# Side-chain replacements in a nanobody against a DUF7668 protein

The target was a DUF7668 domain-containing protein from Gammaproteobacteria.

Target sequence: MRFPKRDMSIEHPIPEVWKKPLEQVVIAMSNDDFELSNCVLNARLQSDDIAQLNRSNVLGYGCSLEPLSEEVWETSRYQWMGEYWEVIVDLCTKEEGVSDLALSCRIFSVENDFRYEIGLVYVP

Starting nanobody, numbered sequentially along the chain: QVQLVETGGGLVQPGGSLRLSCTASGFIPGRAYDNWVRQAPGKGLEWLSRIPIARGMIKYADSVKGRFTISRDNAKNTLYLQMNSLQPDDTAVYFCARTVYTLFLGFLTVESWGQGTQVTVSS

Computed backbone of the complex, before any changes:
């Protein structure tokens, strides 16, 4: 039962508590729900433009997003930024398997739970 | 900090081939790429190619696409550049460089450079 660390000095592997919410976000996007309309509570987009940008970025990359495989957790990372955790989740595509594409996310602590603010799908 | 050491440079005739190597030491894999970069006499640095250490796509500059091939031997932690159809304007010092993406900075930075190896293409 690992809890997210508040360690500004290094990056850490994604803790178990975040994996299912992040998997559900990626499943939604893989079904063209970039608006996260049918996503789990406590997840929202970082800004109003994110859905359109991500749809465009995935199209521009030329791929079909897939649900996360267990392999992505070997390289996905987070880091404490002082008031939130910055997170990068490596993505899977039908064309490539494990891809250059990644999802950015900011995670906030809110009363014994977390709030997930979903950012860009991009190549870092 | 990782240490990078290039080998394999030398003199070659036009149309010839050469294979460069770059051996890395003391590195734990992360979100990083190994790169080849060259500097011709009197010119700036020209990025040629990158290969992910763990995952991602190989990329090439247009100037070398089809002639140069980047690869890695993960067991030996060694980066290679196979250069075919060499011409006099490929004459340069060739460097390997490791770039790293960190969440704190949010962009790629160069973690380490090799010392460079001279490639001379001359008739």
């Amino acid at each position: 039962m690992r809890f997210p660390k508040r360690d500004m000095s290094i990056e850490h592997p994604i803790p178990e508590v975040w994996k299912k919410p992040l998997e559900q976000v990626v499943i939604a996007m893989s079904n063209d729900d970039f608006e996260l309309s049918n996503c789990v509570l406590n997840a929202r987009l970082q800004s109003d433009d994110i859905a359109q940008l991500n749809r465009s970025n995935v199209l521009g990359y030329g791929c079909s997003l897939e649900p996360l495989s267990e392999e992505v957790w070997e390289t996905s990372r987070y880091q404490w930024m002082g008031e939130y955790w910055e997170v990068i989740v490596d993505l899977c595509t039908k064309e490539e398997g494990v891809s250059d594409l990644a999802l950015s996310c900011r995670i906030f602590s809110v009363e014994n739970d977390f709030r997930y603010e979903i950012g860009l799908v991009y190549v870092p | 900090q990782v240490q990078l050491v290039e080998t394999g440079g030398g003199l070659v005739q036009p149309g010839g081939s050469l294979r460069l190597s770059c051996t890395a030491s003391g590195f734990i894999p992360g979100r990083a790429y190994d790169n080849w970069v060259r500097q011709a006499p009197g010119k700036g640095l020209e990025w040629l190619s990158r290969i992910p250490i763990a995952r991602g796509m190989i990329k090439y500059a247009d100037s070398v696409k089809g002639r140069f091939t980047i690869s890695r031997d993960n067991a030996k932690n060694t980066l290679y550049l196979q250069m075919n159809s060499l011409q006099p304007d490929d004459t340069a010092v060739y460097f390997c460089a490791r770039t790293v993406y960190t969440l704190f900075l949010g962009f790629l930075t160069v973690e380490s450079w090799g010392q460079g190896t001279q490639v001379t293409v001359s008739s």

All structures and binding effects here were model predictions, and experiments might show otherwise.

## Step 1: R31Q/R55Y

With R31Q/R55Y in the binder, the complex was predicted to be less stable. In CDR1, R31 had formed a salt bridge with target D90, hydrogen-bonded to the T75 backbone and lain against I88 and P124, while R55 in CDR2 had rested on target V98. The variant could not be placed reliably. Losing positive charge beside an acidic surface may have hurt, but neither replacement was isolated. The starting design remained the reference.

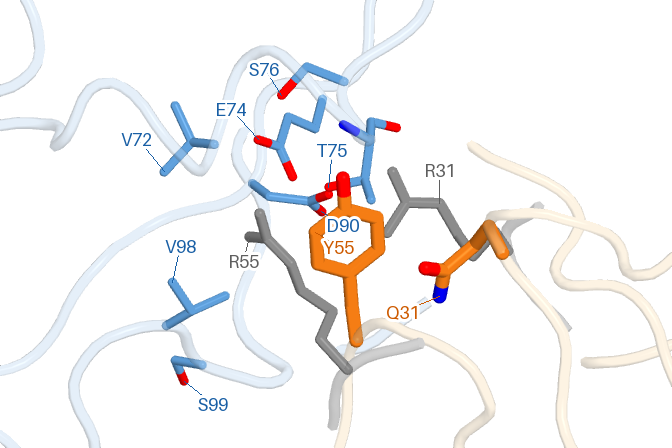
R31Q/R55Y laid onto the reference pose near target T75, D90 and V98, with old side chains gray, new ones orange and target residues blue. In every panel, a dashed line is a polar contact in that particular model; some don't hold up in repeat predictions, and the text doesn't count them.

## Step 2: P52R

The predicted effect of P52R on affinity was beneficial. The CDR2 proline had made no lasting contact, whereas the arginine reached target D90 and formed a salt bridge, the likely source of the gain. Nearby, binder M57 lost its backbone hydrogen bond to target D100 and settled against S99. This variant became the reference.

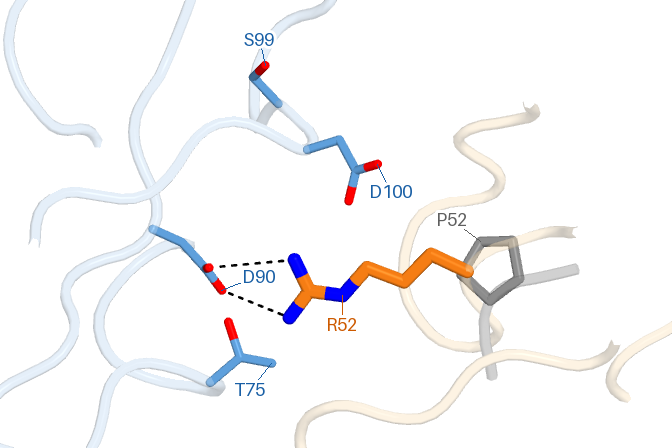
P52R with target T75, D90, S99 and D100.

## Step 3: F104L

Under F104L, modelled affinity held steady. In the reference, this CDR3 phenylalanine only grazed target Q79 and M81, and leucine did the same, so the aromatic ring apparently contributed little. F104 was retained.

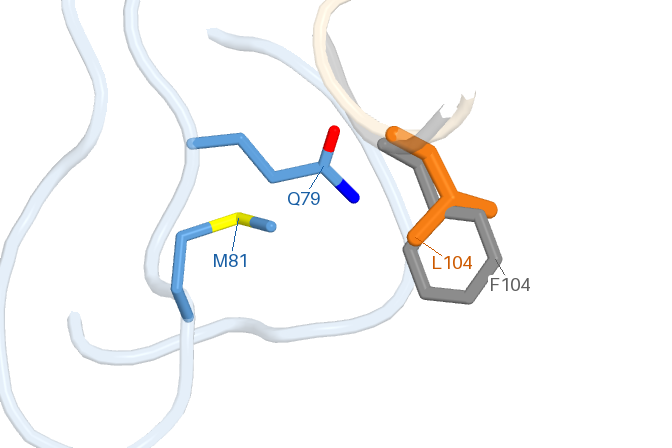
F104L beside target Q79 and M81.

## Step 4: R31N

When R31N was introduced into the reference, predicted binding weakened. The arginine had paired with target D90 and leaned on P124; asparagine merely brushed E11, T75 and R77. A short, neutral amide presumably lacked both the reach and the charge for that job. Binder R55 picked up a contact with target E71, but the replacement was dropped.

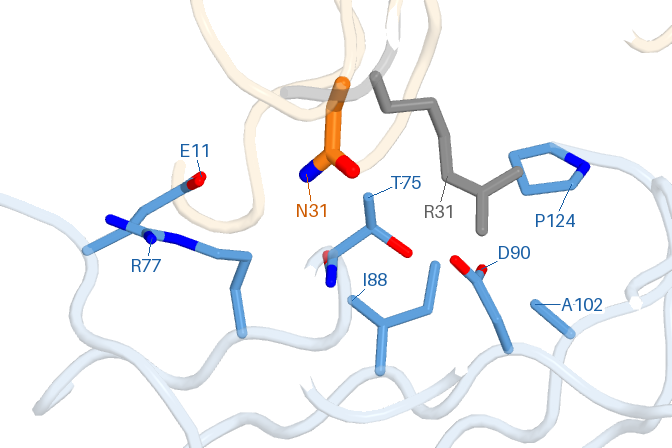
R31N among target E11, T75, R77, D90 and P124.

## Step 5: F104H

With F104H, the complex was expected to be about as stable as before. Histidine, like phenylalanine, made only glancing contact with target Q79 and M81, suggesting that polarity mattered little at this loosely engaged position. The reference was unchanged.

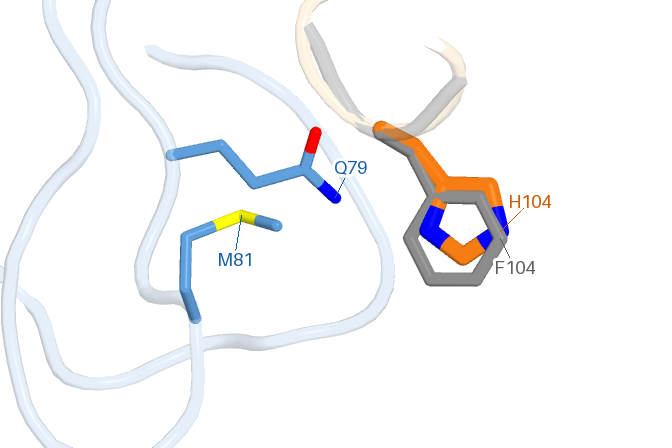
F104H next to target Q79 and M81.

## Step 6: K59L

Essentially no effect on affinity was expected from K59L. The CDR2 lysine had skimmed target Y61 and D100, and leucine kept only a faint contact with D100. There seemed to be little to lose, and K59 stayed.

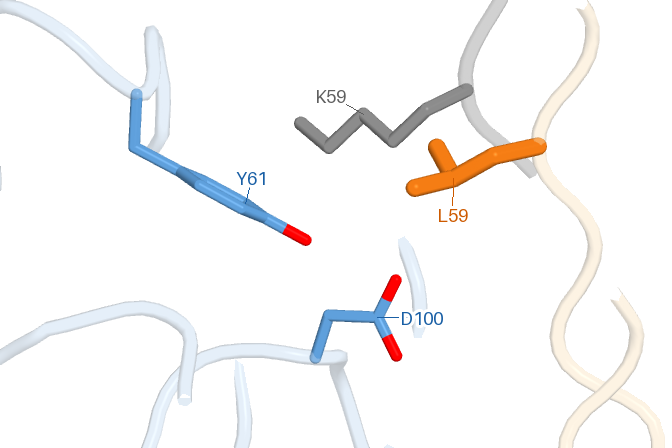
K59L near target Y61 and D100.

## Step 7: G30V

Under G30V, computed affinity rose sharply. Glycine had given this CDR1 position no consistent contact, but valine packed against T75 in a target helix and R77 in the following strand. Its binder neighbour R31 also regained the hydrogen bond to the target T75 backbone. The branched side chain probably filled unused space and may have stiffened the loop. G30V joined P52R in the reference.

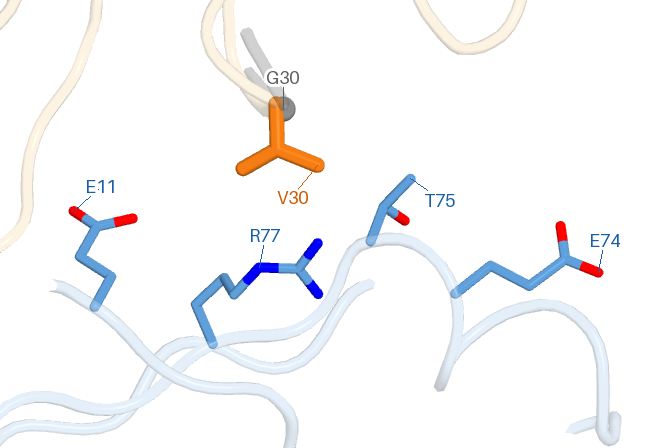
G30V with target E11, E74, T75 and R77.

## Step 8: R55T/M57V

The modelled effect of R55T/M57V on affinity was favorable. Binder R55 had hydrogen-bonded to target T75 and the E71 backbone while lying against T75 and V98; threonine kept only the packing on T75. Valine at 57 covered target S99 and D100, as methionine had.

Elsewhere, binder K59 now formed a salt bridge with target E96 and both packed against and hydrogen-bonded to Y61, while binder R31 lost its bond to the target T75 backbone. Smaller side chains may have let CDR2 seat better, though the credit could not be divided. Both replacements were carried forward.

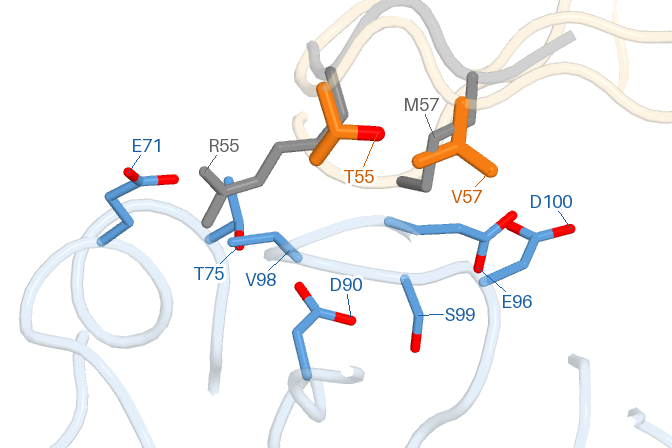
R55T/M57V among target E71, T75, V98, S99 and D100.

## Step 9: K59M

When K59M entered the reference, predicted binding was left essentially unchanged. Methionine preserved the packing on target D100 but gave up the E96 salt bridge and the contacts with Y61. Those interactions were apparently worth little overall, perhaps because polar groups must shed water to pair. The replacement was not kept.

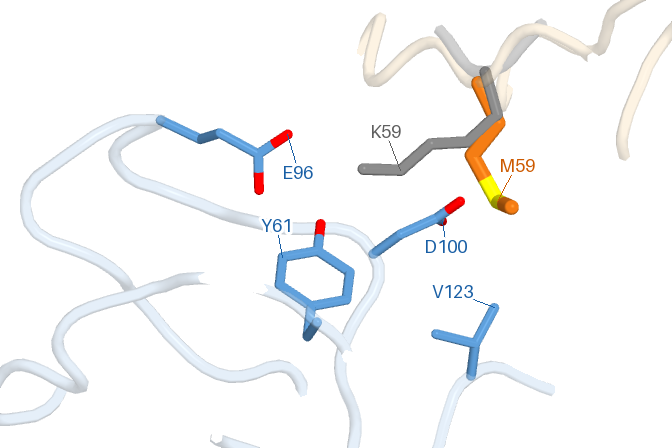
K59M with target Y61, E96 and D100.

## Step 10: R31K

Once the binder acquired R31K, the modelled complex was far less stable. Yet lysine, like arginine, paired with target D90 and lay against I88 and P124, and binder T55 even gained a contact with target V98. The contacts therefore did not explain the loss. Arginine's flat guanidinium group may have fitted in a way that an amine could not. R31 stayed.

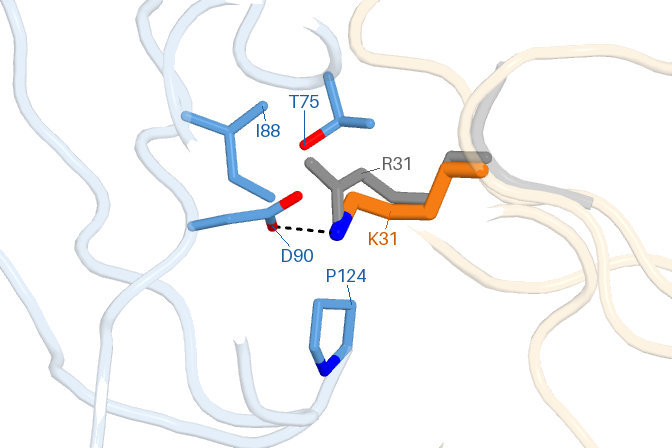
R31K amid target T75, I88, D90 and P124.

## Step 11: R52G/V57E

The computed effect of R52G/V57E on affinity was severely detrimental. No dependable binding geometry emerged. Glycine removed the side chain that had paired with target D90, and glutamate put a negative charge where valine had met target S99 and D100. A lost attraction, a new repulsion or both could have been responsible, and the pair was discarded.

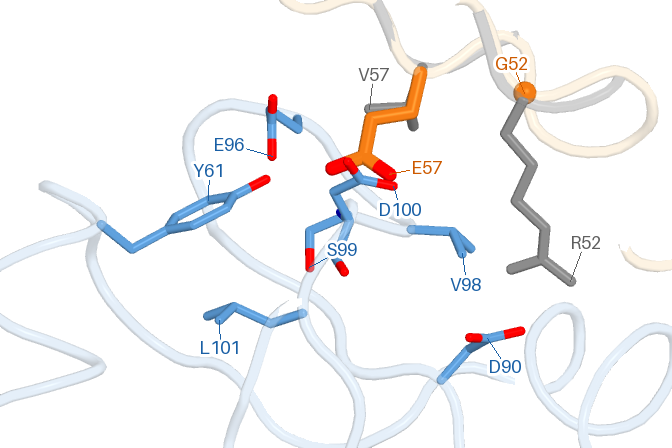
R52G/V57E superimposed on the reference pose, near target D90, S99 and D100.

## Step 12: Y101W/T102N

Under Y101W/T102N, predicted affinity stayed about level. In CDR3, tryptophan kept tyrosine's packing against target I88 and P124 and exchanged the hydrogen bond to Y122 for packing. Binder T102 had only grazed target E11, and asparagine found no steady partner.

Binder F104 gained contacts with target M8 and Q79, but binder L103 lost its backbone hydrogen bond to target E11. Binder R31 traded its contact with target P124 for a hydrogen bond to the T75 backbone. These shifts may have cancelled out, and neither replacement was adopted.

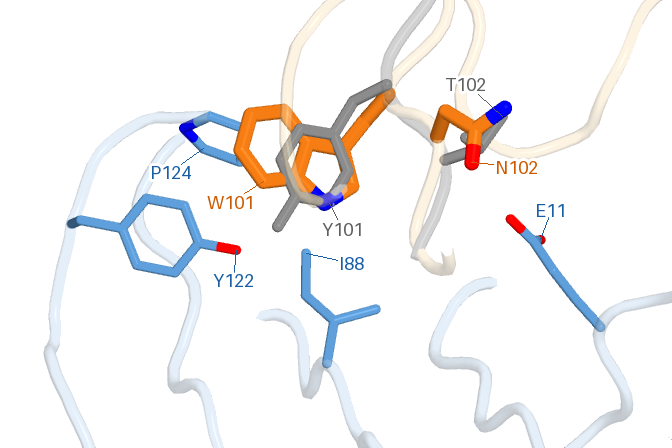
Y101W/T102N with target E11, I88, Y122 and P124.

## Step 13: R52H/Y101W

When R52H/Y101W was introduced, modelled binding weakened greatly. Histidine, shorter and mostly neutral, lost the salt bridge to target D90 and scarcely reached D100. Tryptophan still lay on target I88 and P124, without the bond to Y122. Binder L103 gained packing on target V87, while binder K59 lost its packing on target Y61.

Since Y101W had been tolerated in step 12, R52H was the likelier cause, although neither was tested alone. The reference stood.

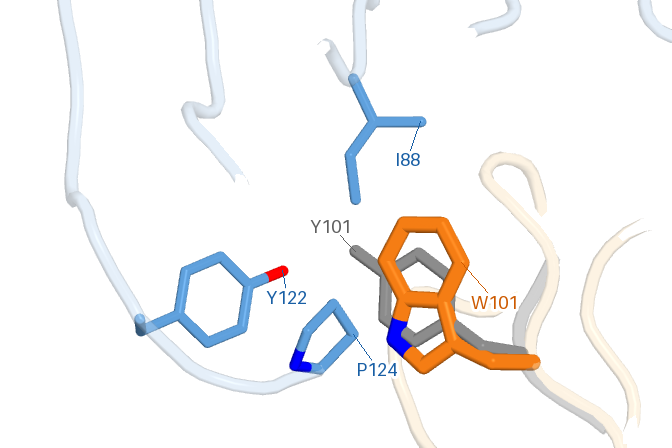
The Y101W replacement beside target I88, Y122 and P124.

## Step 14: Y33R

With Y33R, the complex was predicted to be about as stable as before. The CDR1 tyrosine had hardly met target D100 and P124, whereas arginine formed a salt bridge with D100 and a hydrogen bond to the P124 backbone. Binder R31 also recovered its bond to the target T75 backbone. The added contacts did not explain the flat result, though binder R50 already engaged the same D100 and P124 in the reference, possibly making another arginine redundant. Y33 was retained.

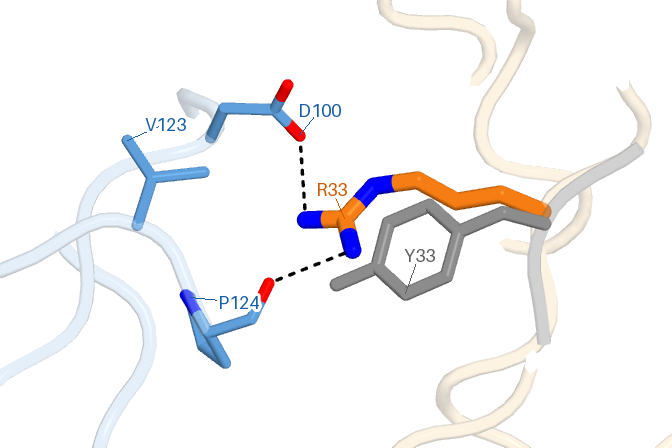
Y33R near target D100, V123 and P124.

## Step 15: K59H/F104I

No appreciable effect on affinity was predicted for K59H/F104I. Histidine at 59 kept the packing on target Y61 and D100 and hydrogen-bonded to D100, but lost the E96 salt bridge and the Y61 hydrogen bond. Isoleucine at 104 sat more closely against target Q79 and M81 than phenylalanine had. The result matched the earlier tolerance of both positions, and neither replacement was kept.

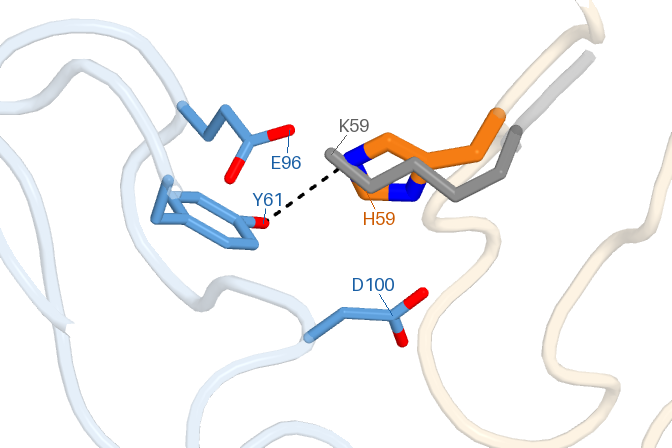
The K59H replacement with target Y61, E96 and D100.

## Step 16: V57R/L103E

Under V57R/L103E, computed affinity fell steeply. The variant had no trustworthy placement on the target. In the reference, L103 of CDR3 had nestled among target E11, R77, Y78, Q79, E86 and I88, with a backbone hydrogen bond to E11. Burying a carboxylate there, beside other glutamates, would probably be costly. Arginine at 57 might also have crowded target S99 and D100, so the blame could not be assigned. Both replacements were rejected.

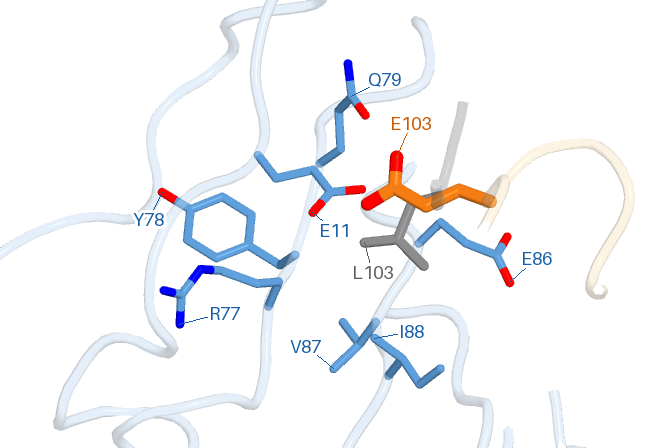
L103E overlaid on the reference pose, among target E11, R77, Y78, Q79, E86 and I88.

## The final design and what the predictions favored

The best design was the reference established in step 8, G30V/P52R/R55T/M57V. It was predicted to bind far better than the start, through a confidently modelled interface.

Final sequence: QVQLVETGGGLVQPGGSLRLSCTASGFIPVRAYDNWVRQAPGKGLEWLSRIRIATGVIKYADSVKGRFTISRDNAKNTLYLQMNSLQPDDTAVYFCARTVYTLFLGFLTVESWGQGTQVTVSS

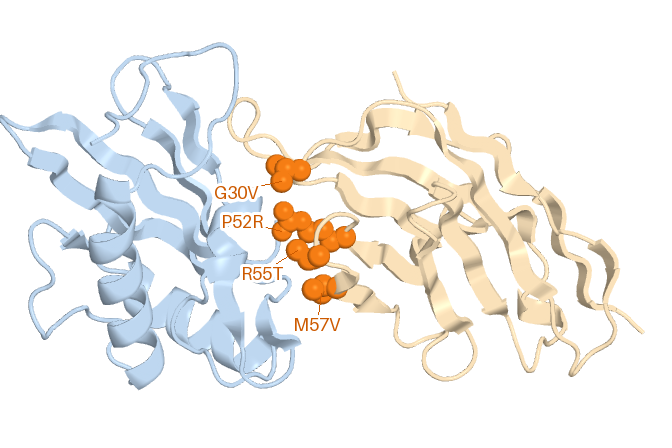
The whole final complex, with the target pale blue, the binder pale orange and the side chains that differ from the start as orange spheres.

The predictions favored arginines at binder positions 31 and 52, both paired with target D90, and a compact hydrophobic valine at 30 against target T75 and R77. In CDR2 they preferred the small, branched T55 and V57, taken together, against target T75, S99 and D100. Binder L103 supplied nonpolar packing on the target's strands and an aromatic residue at 101 covered target I88 and P124, while binder R50, never varied, paired with target D100.

Binder positions 59 and 104 tolerated every replacement tried, and an extra salt bridge from 33 brought no predicted gain. The changes to avoid, by these predictions, were replacing R31, even with lysine, and combinations that removed R52 or placed glutamate at 57 or 103, facing the target's own acidic side chains.